The target is universal stress protein G from Rhodobacterales, or possibly one domain of it. The binder is an antibody Fv, numbered sequentially along each chain.

Target sequence: MYNHILIPVDLGAQTDYAQAATVARALLAPKGRLTLLHVIEPIPIYAQSYIVPDFETSTRDAARTAMNDLAQSLGVQNTAIVIGSAGRSIVTWAQENDADCIVIASHTPGLSNIVMGSTATWIVKHSPTALHVLR

Starting design: VH: QVQLKESGPGLVAPSQSLSITCTVSGFDLSLEQVHWVRQPPGKGLEWLGMMGARGLLKYNSALKSRLSISKDNSKSQVFLKMNSLQTDDTAMYYCASQENIDTRTLDYWGQGTSVTVSS VL: DIVMTQSPSSLAMSVGQKVTMNCKSSQSLLYIFNDNNYLAWYQQKPGQSPKLLIYFASTRASGVPDRFIGSGSGTDFTLTISSVEAEDLADYFCQQVYKYPYTFGGGTKVEIK

In silico complex, binder last:
């Protein structure tokens, strides 16, 4: 049983997180908490001249809205959004916030590809925190 | 009834090492963070570092080469070690715990232990 | 590191007067995704350990009297004691908890005339 389970989510993807939430609740201690985490990767300097005005504000607002909608649909009250590289940010956030388990939904609906995404692969290699990878 | 109590040497010679023990009760040290803060006489608070529930360590940037934090969960103790003491390391040393990870605040403080660095 | 600057360094007030002190950070403490400012205020009475007064810049900790009012956002924060009492003689510190290391301001000493 875990006291704080982190579910990394990609708010721009079509991934269904309902199973991840169900599995996390089954693993959760009676007074444990669940948190959804989304990582926004910054725009590389070489690409910044091609973006429209207010792109960062619009991206922030879209991420906040999408996270609130997802959290409501999953019944998860704790959410976080950070800016940085996805895998490193997830592991760093888990450590700084005392998460003892990360539940990863690594499967994209409609793909027969079983290869883990780069974020999930990085977390598997570097996380000191317990991992559950759903396929 | 969270409680923290610091225990230290009182007086230490310059160039020597400081070791302080924080004994905690009322919470599980494997589930909660402990932070260290010092206060030179008549001066402000200086954050020194933290021990995360699962072993994450963070240190004051200016002092990190001289600081080491460790713990023993079975004894409910957190340890602060500081090397190469100078007279300006004279301070009251506190350990403090965070009740709520969302607010990240130091909700409970020990009474502090006074450390004087003098020849 | 985020630098925290408090002003004034000290002040003296009569009972019943309004006390205002400021805290400035070298970068924004506003977490734009939940609109919380990661700033705390602590009170330290003579001979005592610090005590949490305010978190998220404006929310009073449990048991803190209504006369303690935190305000501000981003880089500029204010602690106000709306009608100071004799027991409010203390040093007051702000702390940013936005990112490690969690730095403190230099403090404001409040004396009662």
């Amino acid at each position: 049983m875990y006291n704080h389970i982190l579910i990394p989510v990609d708010l721009g993807a079509q991934t269904d997180y309902a199973q991840a939430a169900t599995v996390a609740r089954a693993l959760l201690a009676p007074k444990g908490r669940l948190t959804l985490l989304h990582v926004i990767e910054p725009i590389p300097i070489y690409a910044q001249s091609y973006i429209v005005p207010d792109f960062e504000t619009s991206t922030r607002d879209a991420a906040r809205t999408a996270m609130n909608d997802l959290a409501q649909s999953l019944g998860v009250q704790n959410t976080a959004i950070v800016i940085g590289s996805a895998g490193r940010s997830i592991v760093t956030w888990a450590q700084e916030n005392d998460a003892d388990c990360i539940v990863i939904a690594s499967h994209t609906p409609g793909l027969s590809n079983i290869v883990m995404g780069s974020t999930a692969t990085w977390i598997v290699k570097h996380s000191p925190t317990a991992l559950h990878v759903l396929r | 009834q969270v409680q923290l109590k610091e225990s230290g040497p009182g007086l230490v010679a310059p160039s020597q090492s400081l070791s302080i023990t924080c004994t905690v009760s009322g919470f599980d040290l494997s589930l909660e963070q402990v932070h260290w803060v010092r206060q030179p006489p008549g001066k402000g608070l200086e954050w020194l570092g933290m021990m995360g529930a699962r072993g994450l360590l963070k240190y004051n940037s200016a002092l990190k080469s001289r600081l080491s934090i460790s713990k023993d969960n079975s004894k409910s103790q957190v340890f602060l070690k500081m090397n190469s003491l100078q007279t300006d390391d004279t301070a009251m040393y506190y350990c403090a715990s965070q009740e709520n990870i969302d607010t990240r605040t130091l909700d409970y403080w020990g009474q502090g232990t006074s450390v004087t660095v003098s020849s | 590191d985020i630098v925290m600057t408090q002003s004034p360094s000290s002040l003296a007030m009569s009972v019943g007067q309004k006390v205002t002190m400021n805290c400035k950070s070298s970068q924004s403490l506003l977490y734009i995704f939940n609109d919380n400012n990661y700033l705390a205020w602590y009170q330290q009475k003579p001979g005592q350990s610090p005590k949490l007064l305010i978190y998220f810049a404006s929310t009073r900790a449990s048991g803190v009297p209504d006369r303690f009012i935190g305000s501000g956002s981003g880089t500029d924060f204010t602690l106000t004691i709306s009608s100071v009492e004799a027991e409010d003689l203390a040093d007051y510190f702000c702390q940013q908890v936005y990112k490690y290391p969690y730095t403190f301001g230099g403090g404001t000493k409040v004396e009662i005339k």

The target's site has an acidic side, where helical Gln95 and Glu96 lead into loop residues Asp98 and Asp100, with Arg33 on a nearby strand. On its other side, strand residues Ile40, Ile81 and Ile83 lie beside helical Arg60 and Arg64. All structures and outcomes here are computed, not measured.

## Mutant 1

Q: What does heavy-chain p.Asp102Leu with light-chain p.Ile32Leu + p.Phe33Tyr do?

A: Predicted binding is much weaker, with no reliable pose. Leucine cannot replace Asp102's salt bridge to target Arg33, while the CDR-L1 substitutions alter residues touching target Arg60 and the isoleucines. Any could be responsible.

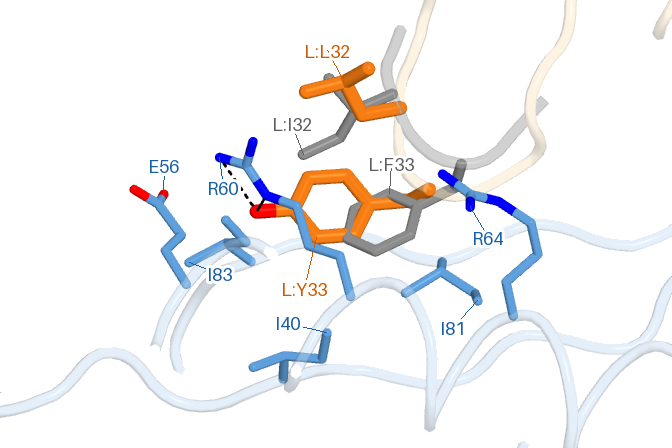
Light-chain p.Ile32Leu + p.Phe33Tyr (old side chains gray, new orange) near target Ile40, Arg60, Arg64, Ile81 and Ile83 (blue). Here and below, any dashes link polar atoms that lie close in one sampled model; some don't hold up in repeat predictions, and the text doesn't count them.

## Mutant 2

Q: How does light-chain p.Phe33Leu fare alone?

A: It is predicted to weaken binding sharply, leaving placement uncertain. Phe33 rests against target Ile40, Arg60, Ile81 and Ile83. Leucine is also hydrophobic, but probably covers this patch less well than a broad ring.

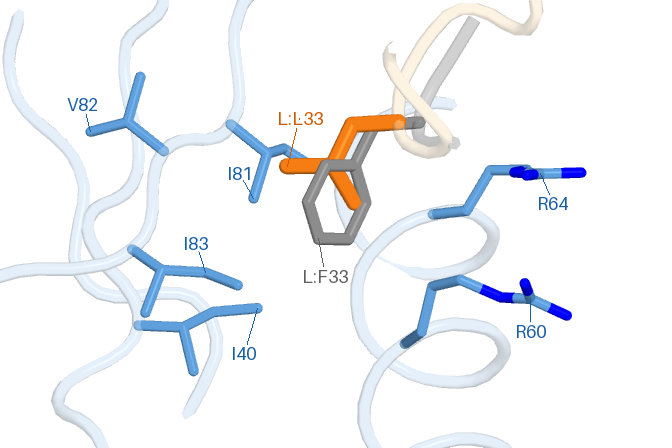
Light-chain p.Phe33Leu, overlaid on the earlier pose, near target Ile40, Arg60, Ile81 and Ile83.

## Mutant 3

Q: What about heavy-chain p.Ala53Tyr + p.Leu56Met + p.Ile101Thr?

A: This is a far poorer predicted binder, without a dependable pose. The original residues touch target Asp98, Gln95 and Glu96, and Arg33, respectively. Tyrosine might crowd Asp98, but the effects cannot be separated.

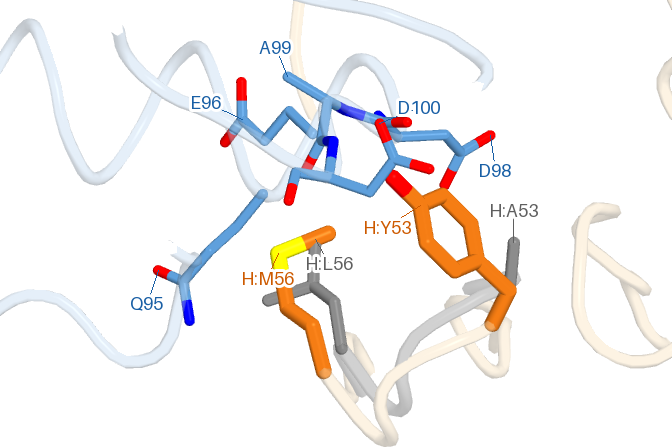
Heavy-chain p.Ala53Tyr + p.Leu56Met, overlaid on the earlier pose, near target Gln95, Glu96 and Asp98.

## Mutant 4

Q: What follows from heavy-chain p.Ala53Asp?

A: The predicted effect is strongly negative, and no clear pose emerges. Ala53, in CDR-H2, lies against target Asp98 and hydrogen-bonds to it through its backbone. Aspartate plausibly brings both crowding and charge repulsion.

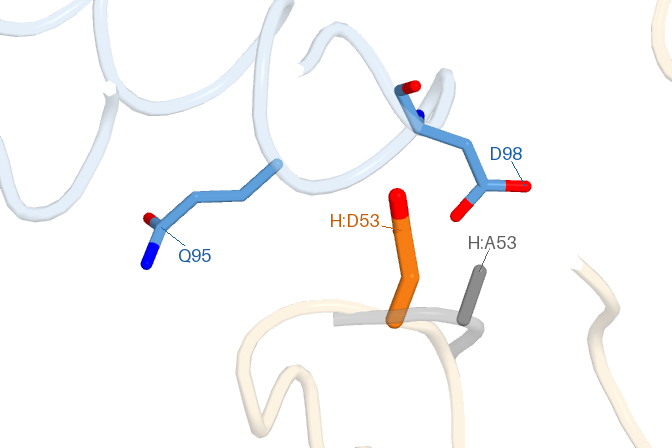
Heavy-chain p.Ala53Asp, overlaid on the earlier pose, beside target Gln95 and Asp98.

## Mutant 5

Q: And heavy-chain p.Arg54Asn?

A: Predicted binding becomes far weaker, with the arrangement unresolved. Arg54 lies against target Asp100. Shorter, neutral asparagine probably lacks the reach and charge that suit this acidic loop.

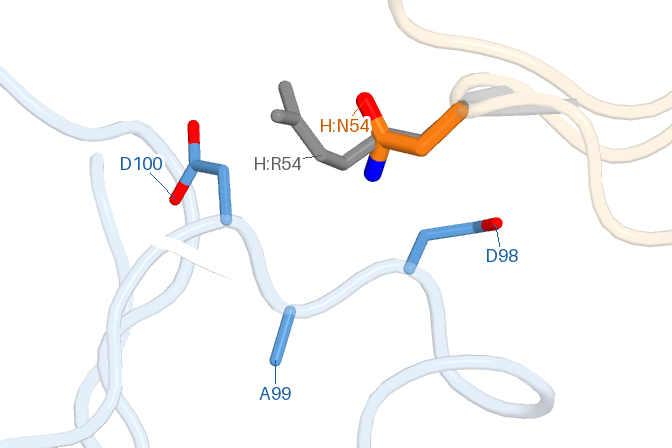
Heavy-chain p.Arg54Asn, overlaid on the earlier pose, near target Asp98, Ala99 and Asp100.

## Mutant 6

Q: How does light-chain p.Tyr31Ile + p.Phe33Leu + p.Tyr100Phe compare?

A: It is a much poorer predicted binder and cannot be placed reliably. Tyr31 hydrogen-bonds to the target's Ile81 backbone, and Tyr100 touches target Glu96. Since p.Phe33Leu is damaging alone, this says little about the other two.

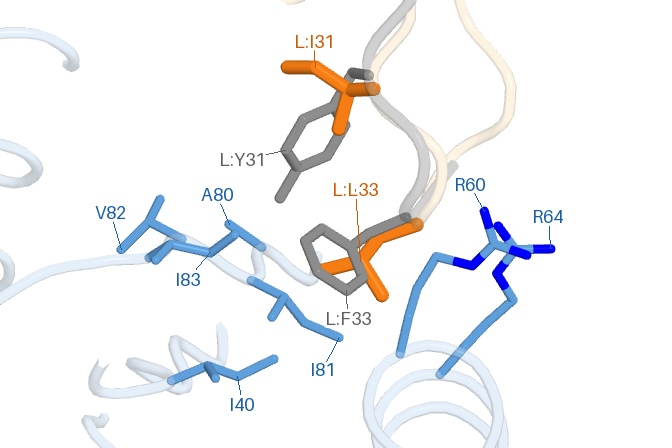
Light-chain p.Tyr31Ile + p.Phe33Leu, overlaid on the earlier pose, near target Ile40, Arg60, Ile81 and Ile83.

## Mutant 7

Q: What does heavy-chain p.Leu57Thr do?

A: It is predicted to strengthen binding and becomes the running best. Neither side chain at this CDR-H2 position touches the target consistently, so contacts do not explain the gain.

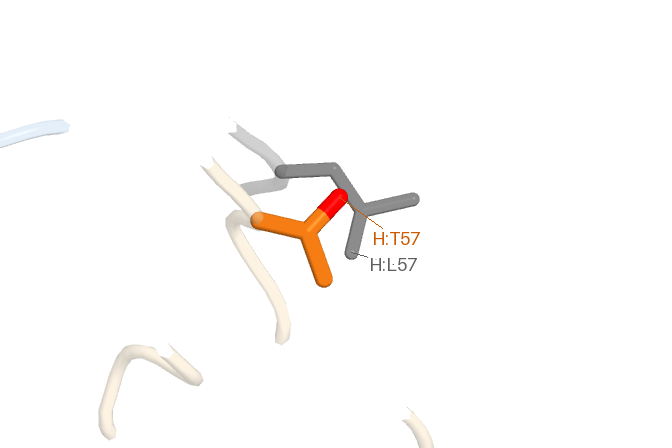
Heavy-chain p.Leu57Thr, with no target residue close enough to draw.

## Mutant 8

Q: What comes of heavy-chain p.Lys58Asn with light-chain p.Phe33Gln + p.Tyr100Lys?

A: The predicted effect is severely negative, with no trustworthy pose. Asparagine cannot keep Lys58's salt bridge to target Glu96, which Tyr100 also touches, and polar glutamine seems ill suited to the isoleucines. Their separate costs are unknown.

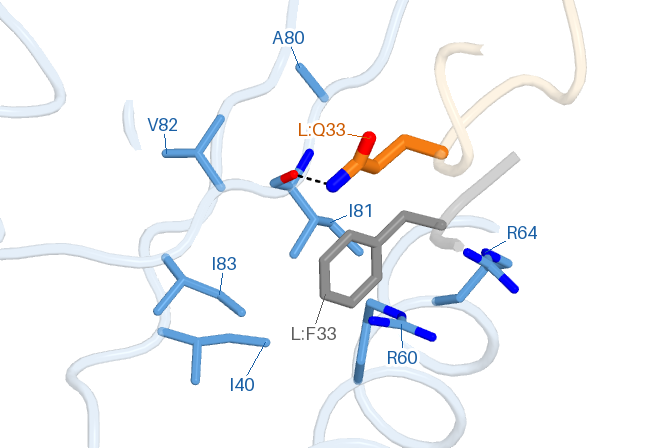
Light-chain p.Phe33Gln near target Ile40, Arg60, Arg64, Ile81 and Ile83.

## Mutant 9

Q: How does heavy-chain p.Gln33Arg + p.Leu56Val with light-chain p.Tyr100Ile fare?

A: Predicted binding is much weaker. The new arginine keeps glutamine's hydrogen bond to the target's Glu96 backbone and forms a salt bridge with target Asp98. However, Val56, Ile100 and the unchanged heavy-chain Lys58 all lose contact with Glu96, which may together outweigh the new charge pair.

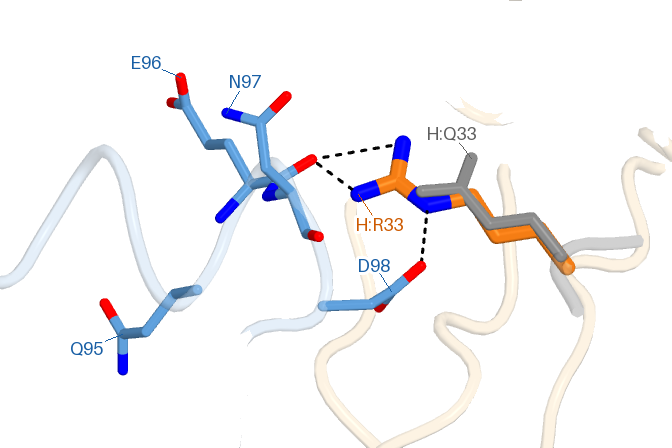
Heavy-chain p.Gln33Arg beside target Glu96 and Asp98.

## Mutant 10

Q: What about heavy-chain p.Leu56Tyr + p.Thr57Leu with light-chain p.Tyr31His?

A: Predicted binding is essentially unchanged, so the running best stays. Tyr56 still meets target Gln95 and Glu96, and Leu57 has no lasting contact. His31 only grazes target Ile81, and heavy-chain Lys58 loses its salt bridge. The contacts do not show why these losses are tolerated.

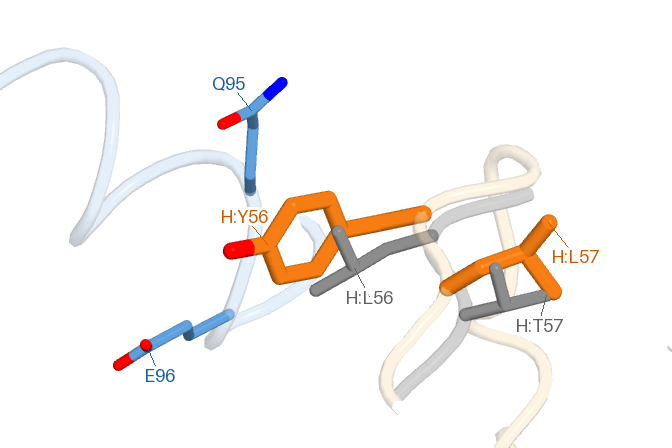
Heavy-chain p.Leu56Tyr + p.Thr57Leu near target Gln95 and Glu96.

## Mutant 11

Q: What does heavy-chain p.Lys58Arg with light-chain p.Tyr31Asn + p.Thr59Asn do?

A: This is a better predicted binder, and all three substitutions carry forward. Arg58 retains the salt bridge to target Glu96, though not lysine's packing. Asn31 gives up the hydrogen bond to target Ile81, and position 59 has no regular contact before or after. Arginine's broader charged group may help, but nothing isolates it.

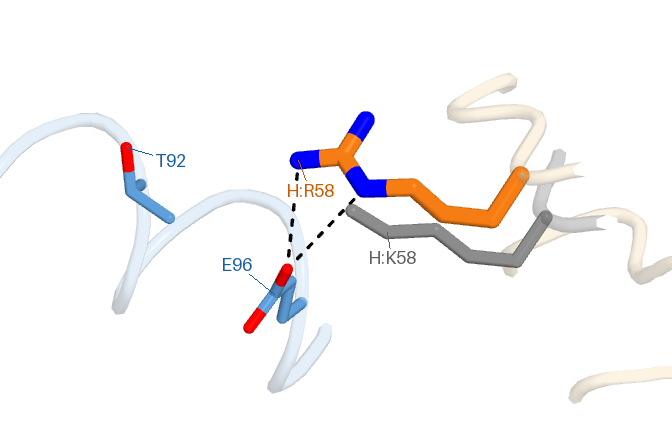
Heavy-chain p.Lys58Arg near target Thr92 and Glu96.

## Mutant 12

Q: And heavy-chain p.Asn100Ser?

A: It is predicted to weaken binding greatly, leaving the pose in doubt. Asn100, in CDR-H3, has no persistent target contact, so the interface offers no direct explanation.

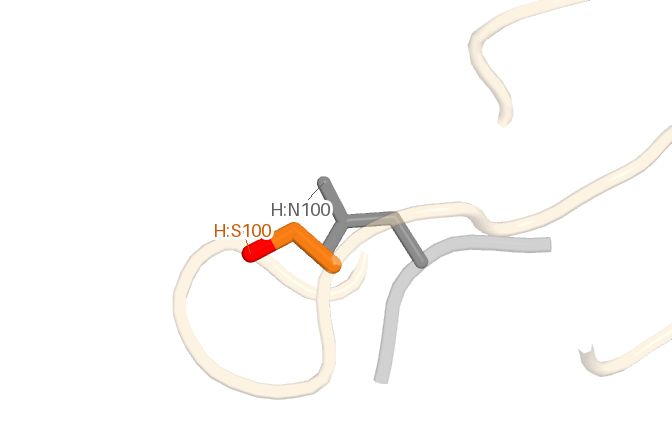
Heavy-chain p.Asn100Ser, with no target residue within drawing range.

## Mutant 13

Q: How does light-chain p.Phe33Met compare?

A: The predicted effect is heavily negative, and placement is unreliable. Phe33 here touches the three target isoleucines, Arg60 and Arg64. Flexible methionine, like leucine, seems unable to substitute for a flat, rigid ring.

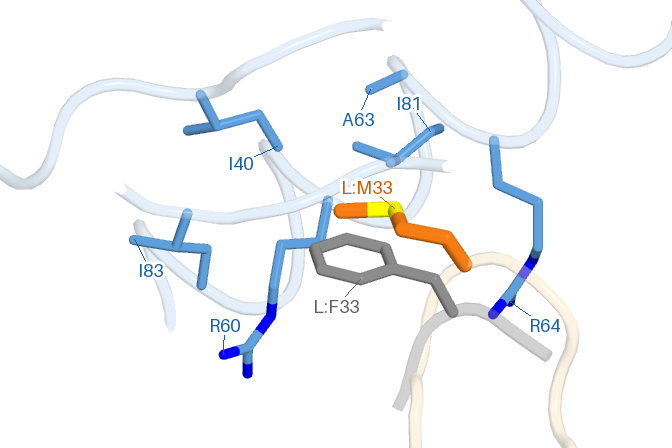
Light-chain p.Phe33Met near target Ile40, Arg60, Arg64, Ile81 and Ile83.

## Mutant 14

Q: What follows from heavy-chain p.Gln33Met?

A: Predicted binding is far weaker, with no settled pose. Gln33, in CDR-H1, hydrogen-bonds to target Asp98 and the Glu96 backbone. Methionine is similar in size but cannot donate those bonds, a likely cause.

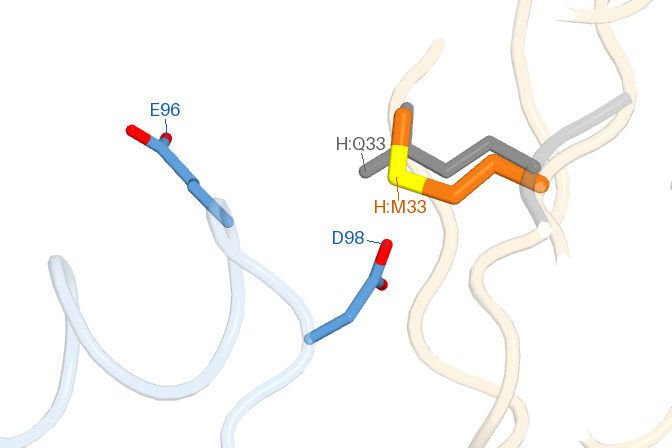
Heavy-chain p.Gln33Met, overlaid on the earlier pose, beside target Glu96 and Asp98.

## Mutant 15

Q: What about heavy-chain p.Leu56Met with light-chain p.Ile32Leu + p.Phe33Trp?

A: The mutant is a much poorer predicted binder, lacking a credible pose. Leu56 touches target Gln95 and Glu96, and Ile32 touches target Arg60. Tryptophan may be too bulky for phenylalanine's place, though the other substitutions could contribute.

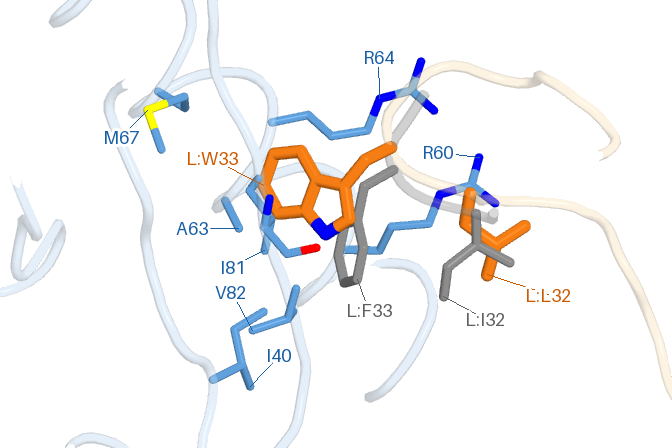
Light-chain p.Ile32Leu + p.Phe33Trp, overlaid on the earlier pose, near target Ile40, Arg60, Arg64 and Ile81.

## Mutant 16

Q: What does heavy-chain p.Leu56Ala + p.Asn100Ser + p.Leu106Ala do?

A: The combination is predicted to strengthen binding and becomes the running best. Ala56 keeps target Gln95 but loses Glu96, while heavy-chain Arg58 gains a hydrogen bond to Gln95 and packing against Glu96, perhaps because alanine leaves it room. Light-chain Ile32 loses its backbone hydrogen bond to target Arg64.

Positions 100 and 106 stay without stable target contacts. No substitution earns sole credit, and p.Asn100Ser, damaging alone, evidently depends on context.

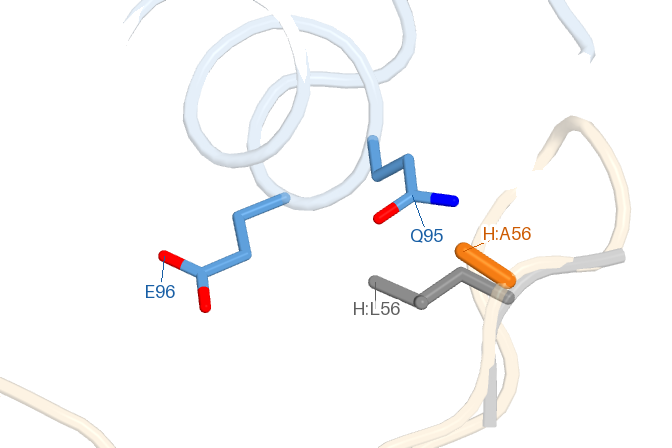
Heavy-chain p.Leu56Ala beside target Gln95 and Glu96.

## Mutant 17

Q: How does heavy-chain p.Ile101Leu fare?

A: The predicted effect is about neutral, and the running best stays. Both isomers lie against target Arg33 and Asn97, suggesting that either shape fits.

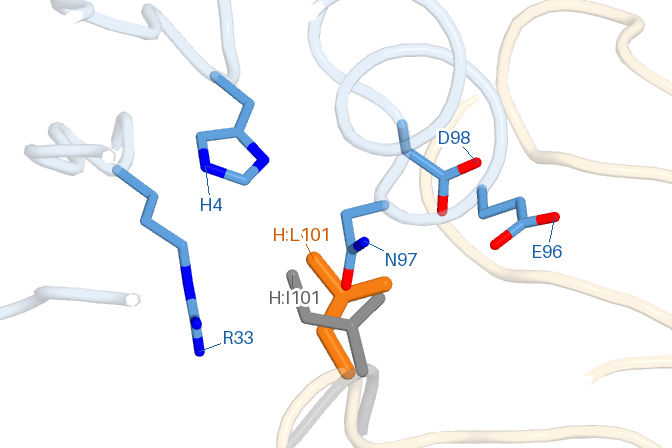
Heavy-chain p.Ile101Leu near target Arg33 and Asn97.

## The overall best

Mutant 16 is the overall best, a far better predicted binder than the start. It carries heavy-chain p.Leu56Ala + p.Leu57Thr + p.Lys58Arg + p.Asn100Ser + p.Leu106Ala and light-chain p.Tyr31Asn + p.Thr59Asn.

Final sequence: VH: QVQLKESGPGLVAPSQSLSITCTVSGFDLSLEQVHWVRQPPGKGLEWLGMMGARGATRYNSALKSRLSISKDNSKSQVFLKMNSLQTDDTAMYYCASQESIDTRTADYWGQGTSVTVSS VL: DIVMTQSPSSLAMSVGQKVTMNCKSSQSLLNIFNDNNYLAWYQQKPGQSPKLLIYFASNRASGVPDRFIGSGSGTDFTLTISSVEAEDLADYFCQQVYKYPYTFGGGTKVEIK

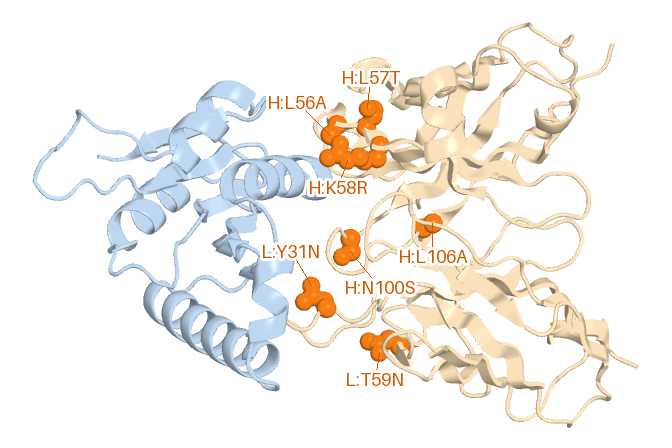
The final complex, target pale blue and binder pale orange, with side chains differing from the start as orange spheres.

On the target's acidic side, the predictions favor hydrogen-bond donors and positive charge from the heavy chain: Gln33 for Glu96 and Asp98, Arg54 for Asp100, and Arg58 for Gln95 and Glu96. They also favor small, neutral Ala53 against Asp98. Heavy-chain position 56 is more permissive, and position 101 accepts isoleucine or leucine.

On the isoleucine patch, they favor light-chain Phe33, whereas light-chain Tyr31 appears dispensable. The best design also retains salt bridges from heavy-chain Asp102 to target Arg33 and light-chain Asp35 to target Arg64, plus light-chain Tyr100 against Glu96, though none is tested alone.

The predictions argue against replacing light-chain Phe33, placing an acid beside target Asp98, or removing heavy-chain Gln33's hydrogen bonds or Arg54's long, charged side chain. They also caution against assuming that residues without target contacts can be changed freely.